# Design review: a minibinder for the RAP1 BRCT domain

The target was the BRCT domain of the DNA-binding protein RAP1 from Saccharomyces cerevisiae.

Target sequence: VSGPPLSNMKFYLNRDADAHDSLNDIDQLARLIRANGGEVLDSKPRESKENVFIVSPYNHTNLPTVTPTYIKACCQSNSLLNMENYLV

Starting binder: MSEEERKKLLKLRQEVAEVLDRLEDIRDDYEKALKKAKATKGPDSPESKRLEFIIENLSASIGEALKVFITIDRMLKQ

Predicted starting complex, target first:
């Protein structure tokens, strides 16, 4: 695959899910996504769309959701990992 | 847990999820208004400050509702 590992991926970061357990993780995660080719969405997606994911440890929306760990793992490995073990 | 109790918890979790969805949508609308207010009237304007306050309170409410969702979700996973 040519290009950064998160190319063509779009993420909405749920800023409420770990507010008490995280220092400024949301800003760091957004920077990490953008640095690796991904897009950070400003608005919560209303419906399921290809390559659009919510980043959160909890899934109250029934939309495709991956943990923050997925983002970190993809970037650390410089590859788009199988998300099966990171889906919420 | 009985099947009846599980059914009631699933319904409650869904109802809380719907509340969360609505609050998040409302907050998104206020976030858009704040962005506009900062751009047109300045980040320290009274309008911008009022919108920031509303968003802060919405975020606190969302946080409390999320705690309820998580509690129910954990009960269902036992």

All structures and effects on binding described here were computed, not measured.

1. Glu31His with Lys32Leu left predicted binding about the same, and the starting design remained the incumbent. On the binder's first helix, Glu31 had formed a salt bridge with target Arg15, and Lys32 had grazed target Ser43. Neither replacement held a steady contact, while binder Ile70 gained packing against target His20. The salt bridge appeared dispensable in this pairing.

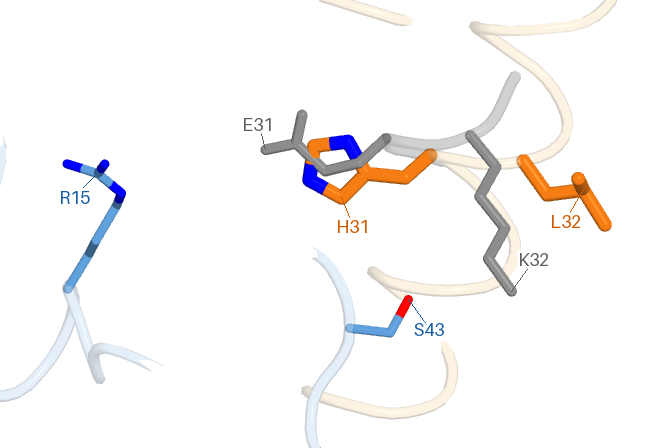
Glu31His and Lys32Leu beside target Arg15 and Ser43, with old side chains in gray, new ones in orange and target residues in blue. In every panel, a dashed line is a polar contact in that particular model; only those that persist from model to model count as bonds in the text.

2. Predicted binding was weaker with Asp28Leu and Ile62Lys, and both were dropped. Asp28, on the first helix, had lightly touched target Tyr12, Ser43 and Lys44; Ile62, on the second, had packed against target Asp16. The variant could not be placed reliably, so there was no evidence that the new lysine paired with Asp16, and either change could have been responsible.

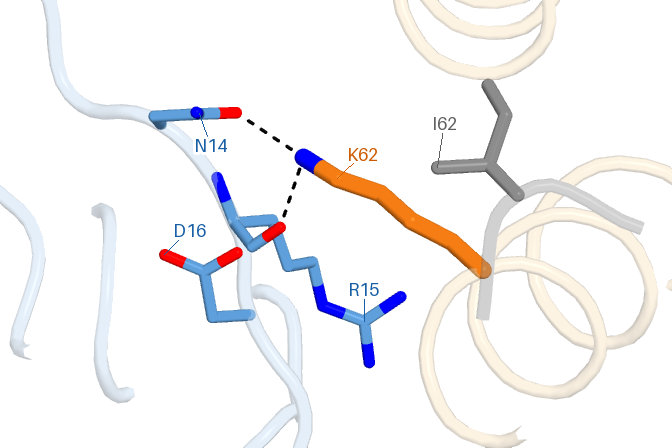
Ile62Lys with target Asn14, Arg15 and Asp16.

3. Ala17Gln with Phe69Ser weakened predicted binding, so the incumbent stayed. Ala17 on the first helix and Phe69 on the second had both rested against target His60, with Phe69 also reaching target Asn59. The new binding arrangement was uncertain. Serine may have removed useful ring packing, or glutamine may have crowded the histidine.

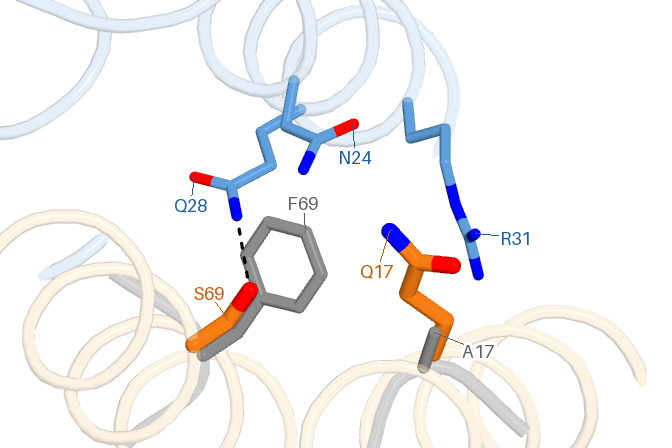
Phe69Ser and Ala17Gln, with the old binder overlaid on the new pose and target Asn24, Gln28 and Arg31 drawn.

4. For Leu20Ile with Phe69Tyr, predicted binding was probably weaker, and the pair was set aside. Leu20, on the first helix, had shared target His60 with binder Phe69. No dependable complex emerged. Both changes were conservative, a shifted branch and an added hydroxyl, which tentatively suggested that this patch was sensitive to shape.

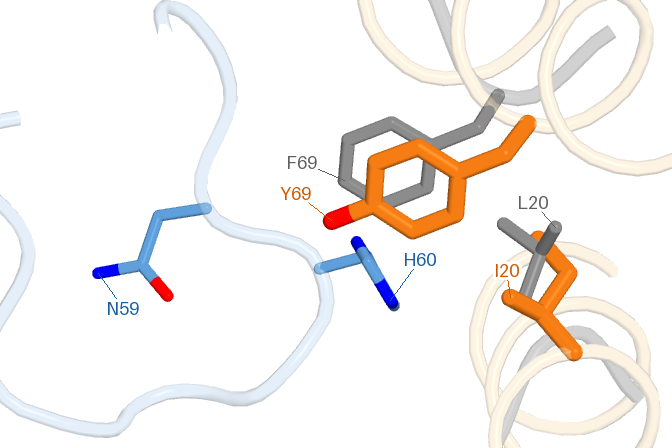
Phe69Tyr and Leu20Ile near target Asn59 and His60.

5. Ala17Lys and Asp21Leu probably weakened predicted binding and were not kept. Ala17 had packed against target His60, and binder Asp21, one turn along, had formed a salt bridge with target Lys44. Removing an acid and adding a base near that lysine may have been unfavorable, but the variant's placement was too uncertain to tell.

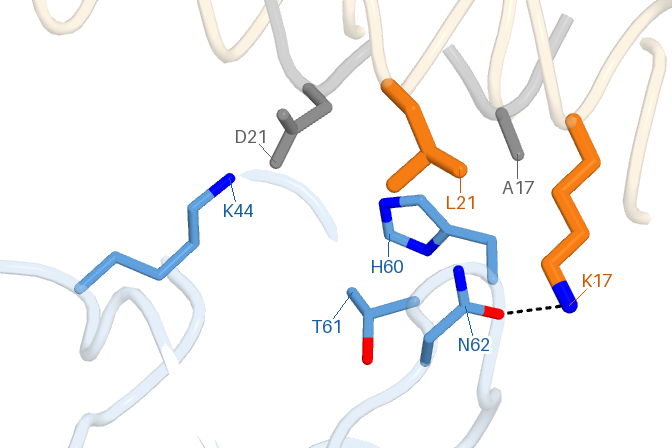
Asp21Leu and Ala17Lys with target Lys44, His60, Thr61 and Asn62.

6. Gly63Arg strengthened predicted binding, and this variant became the incumbent. The glycine, on the second helix, had made no steady target contact. Arginine packed against target Asp16, and binder Asp28 settled against target Ser43. A long, positive side chain plausibly suited the acidic surface, and replacing glycine may also have steadied the helix.

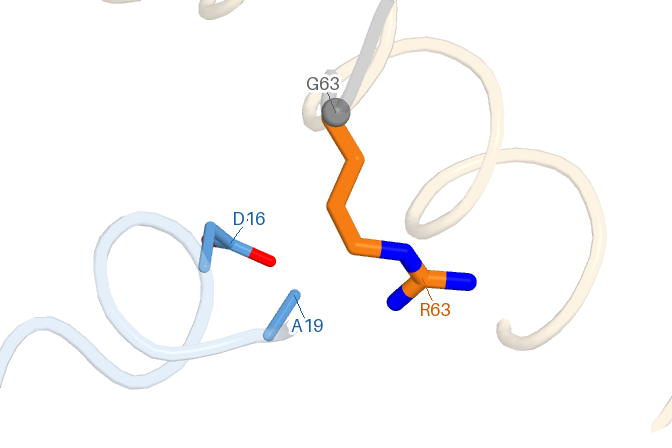
Gly63Arg beside target Asp16 and Ala19.

7. With Glu24Asp and Leu66Glu, predicted binding was far weaker, and the incumbent stood. Glu24, on the first helix, had packed against target Lys44 and His60 and hydrogen-bonded to the latter, despite lying near the like charge of target Asp16. Leu66, on the second, had covered target Asp16 and Ala17. The variant found no reliable pose. The shorter aspartate may have fallen short of His60, and the new glutamate may have repelled Asp16.

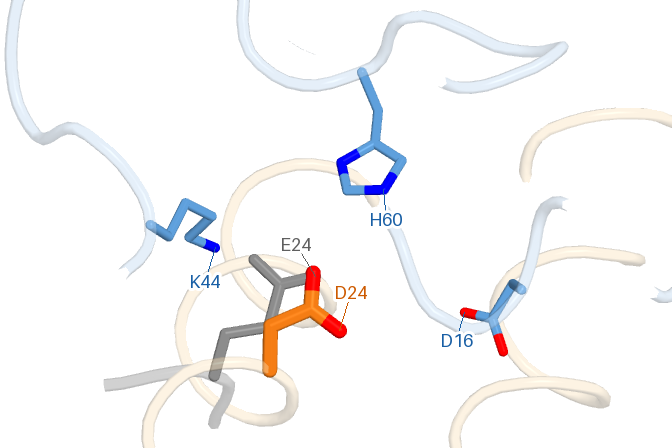
Glu24Asp among target Asp16, Lys44 and His60.

8. Lys67Ser made no clear difference to predicted binding and was not adopted. This second-helix lysine had only brushed target His20, and serine made no lasting contact. Elsewhere, target Arg46 switched its salt bridge from binder Asp25 to Asp29, apparently an even trade.

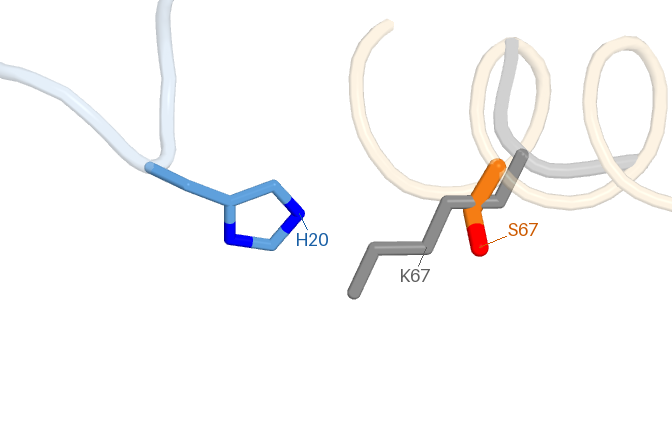
Lys67Ser near target His20.

9. Predicted binding held level with Ala17Thr, so alanine stayed. Threonine kept the packing against target His60 and added a hydrogen bond to its backbone. Binder Gln14 gained a hydrogen bond to target Asn62 and binder Leu66 reached His60, but binder Asp25 lost its salt bridge with target Arg46. A small polar residue thus seemed to fit, without net benefit.

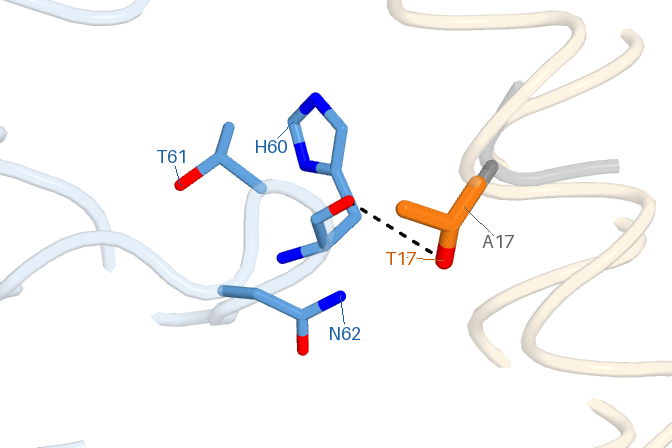
Ala17Thr with target His60, Thr61 and Asn62.

10. Ala17Phe with Asp21Tyr gave far weaker predicted binding and was discarded. Aromatic rings replaced both the methyl group against target His60 and the acid paired with target Lys44. No trustworthy pose remained, leaving crowding and the missing charge as plausible but inseparable causes.

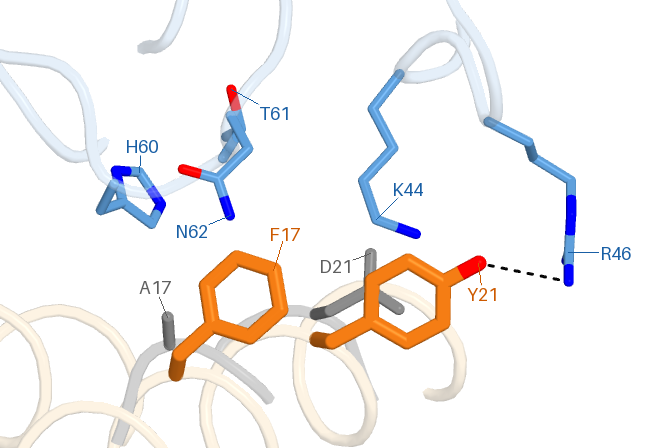
Ala17Phe and Asp21Tyr with target Lys44, Arg46, His60, Thr61 and Asn62.

11. The variant carrying Asp28Asn and Ile70Tyr was predicted to bind more weakly, and neither change was retained. Asp28 had rested against target Ser43, and Ile70, on the second helix, against target Tyr58. The new contacts could not be established. Tyrosine may have been too bulky, or the charge at binder position 28 may have mattered.

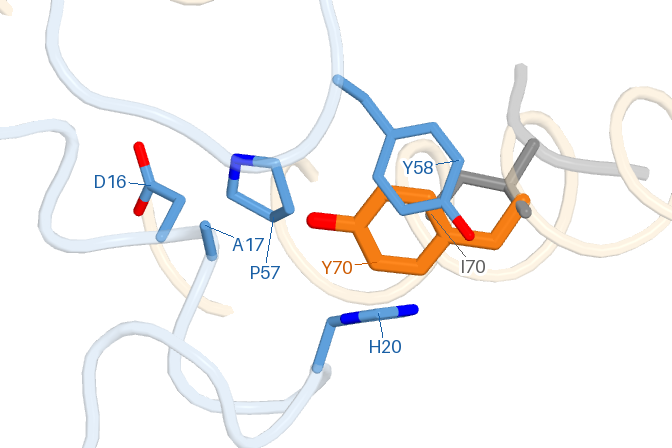
Ile70Tyr with target Asp16, Ala17, His20, Pro57 and Tyr58.

12. Glu64Arg with Leu66Phe made predicted binding far stronger, and both entered the incumbent. Position 64, on the second helix, had no steady target contact before or after. Where Leu66 had touched target Asp16 and Ala17, phenylalanine also reached Asn14 and His60. Target Arg46 gained packing from binder Asp25 and a salt bridge from binder Asp29. The broad ring spanning the site was the likelier cause, although a charge effect from Arg64 could not be excluded.

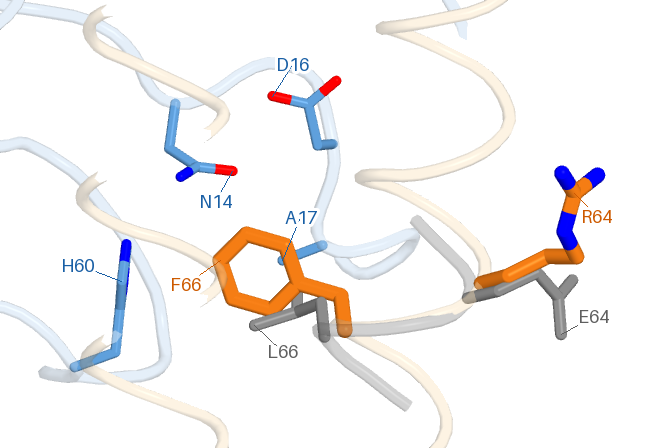
Leu66Phe and Glu64Arg with target Asn14, Asp16, Ala17 and His60.

13. Ile70Val left predicted binding essentially unchanged, and isoleucine was retained. Both side chains packed against target Tyr58, suggesting that a smaller branched hydrophobic residue sufficed.

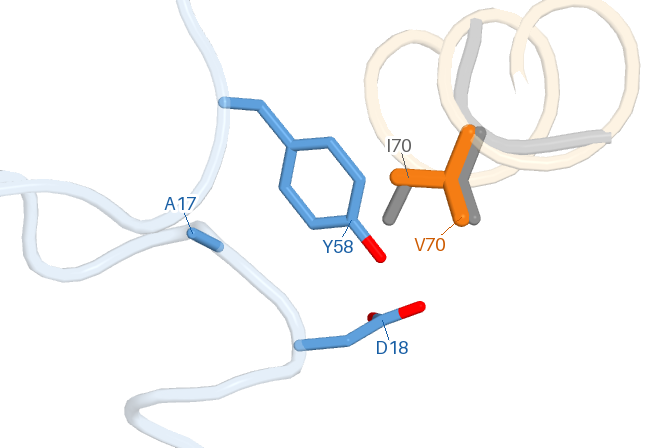
Ile70Val beside target Ala17, Asp18 and Tyr58.

14. With Arg63Lys, predicted binding roughly matched the incumbent's, so arginine stayed. Lysine exchanged packing against target Asp16 for packing and a salt bridge with the target's Asp21, while binder Glu24 gained a hydrogen bond to target Asn14. Either long, basic side chain seemed to suit this acidic region.

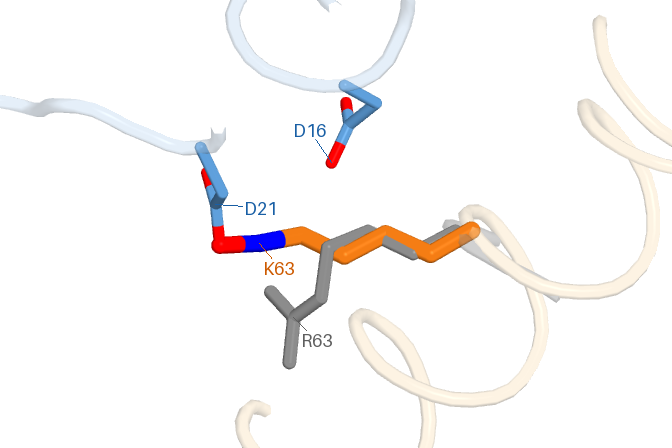
Arg63Lys with target Asp16 and Asp21.

15. The reversion Arg63Gly weakened predicted binding and was rejected. Glycine scarcely reached target Asp16, where arginine had packed. New contacts did not compensate: binder Ile70 met target Asp18, binder Asp73 met target Tyr58, and binder Arg74 formed a salt bridge with target Asp21. This agreed with variant 6, though it did not distinguish charge from packing or helix stability.

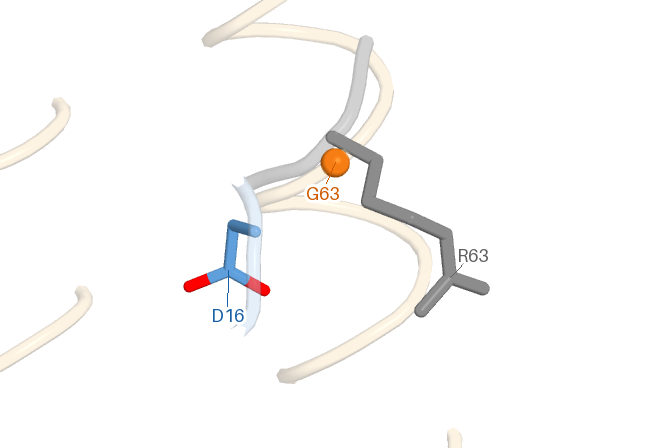
Arg63Gly beside target Asp16.

16. Predicted binding was stronger with Glu24Gln and Lys32Gln, and both were carried forward. Gln24 kept the hydrogen bond to target His60 and the packing against target Lys44, and added hydrogen bonds to target Asn14 and Asp16. Gln32 lost lysine's faint touch on target Ser43, and binder Arg63 no longer packed against Asp16. The gain most plausibly came from replacing a repelling acid beside Asp16 with a neutral hydrogen-bond donor, although neither change was tried alone.

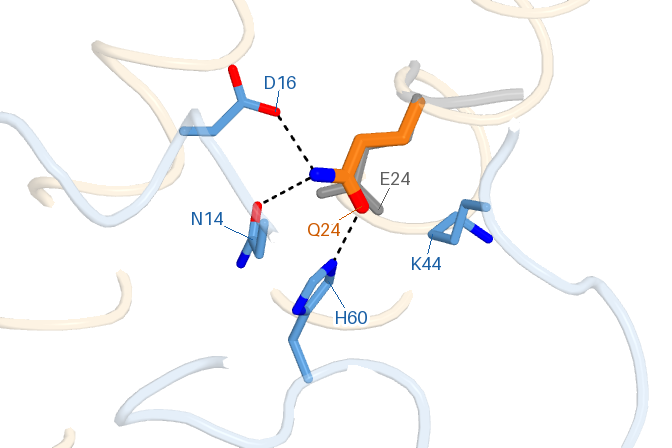
Glu24Gln among target Asn14, Asp16, Lys44 and His60.

Variant 16 was the best design overall. It carried Glu24Gln, Lys32Gln, Gly63Arg, Glu64Arg and Leu66Phe, with a confidently modelled interface and far stronger predicted binding than the starting design.

Final binder: MSEEERKKLLKLRQEVAEVLDRLQDIRDDYEQALKKAKATKGPDSPESKRLEFIIENLSASIRRAFKVFITIDRMLKQ

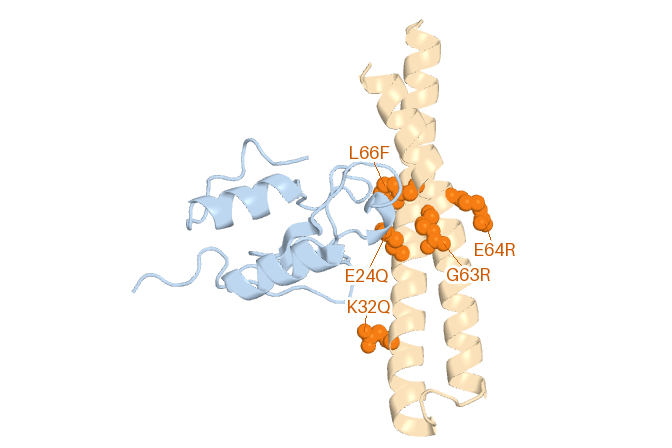
The whole final complex, with the target in pale blue, the binder in pale orange and side chains that differ from the start as orange spheres.

The predictions favored a binder that engaged target Asn14, Asp16 and His60 from both helices, with a neutral amide at position 24 and an aromatic ring at 66, though each arrived with a companion change. The best isolated evidence was at binder position 63, where arginine beat glycine and lysine did about as well as arginine.

Around this center, the favored design packed a small residue at 17, Leu20 and Phe69 against target His60, Ile62 against target Asp16, and isoleucine or valine at 70 against target Tyr58. Binder acids at 21, 25 and 29 paired with the basic patch of target Lys44 and Arg46, binder Asp28 hydrogen-bonded to the Lys44 backbone, and binder Arg27 paired with Asp16. Binder positions 31, 32 and 67 appeared tolerant.

The predictions disfavored glycine at binder position 63. On the less certain evidence of paired changes, they also argued against large residues at 17 or 70, losing the acids at 21 or 28, shortening residue 24, placing lysine at 62 or an acid at 66, and reshaping Leu20 or Phe69.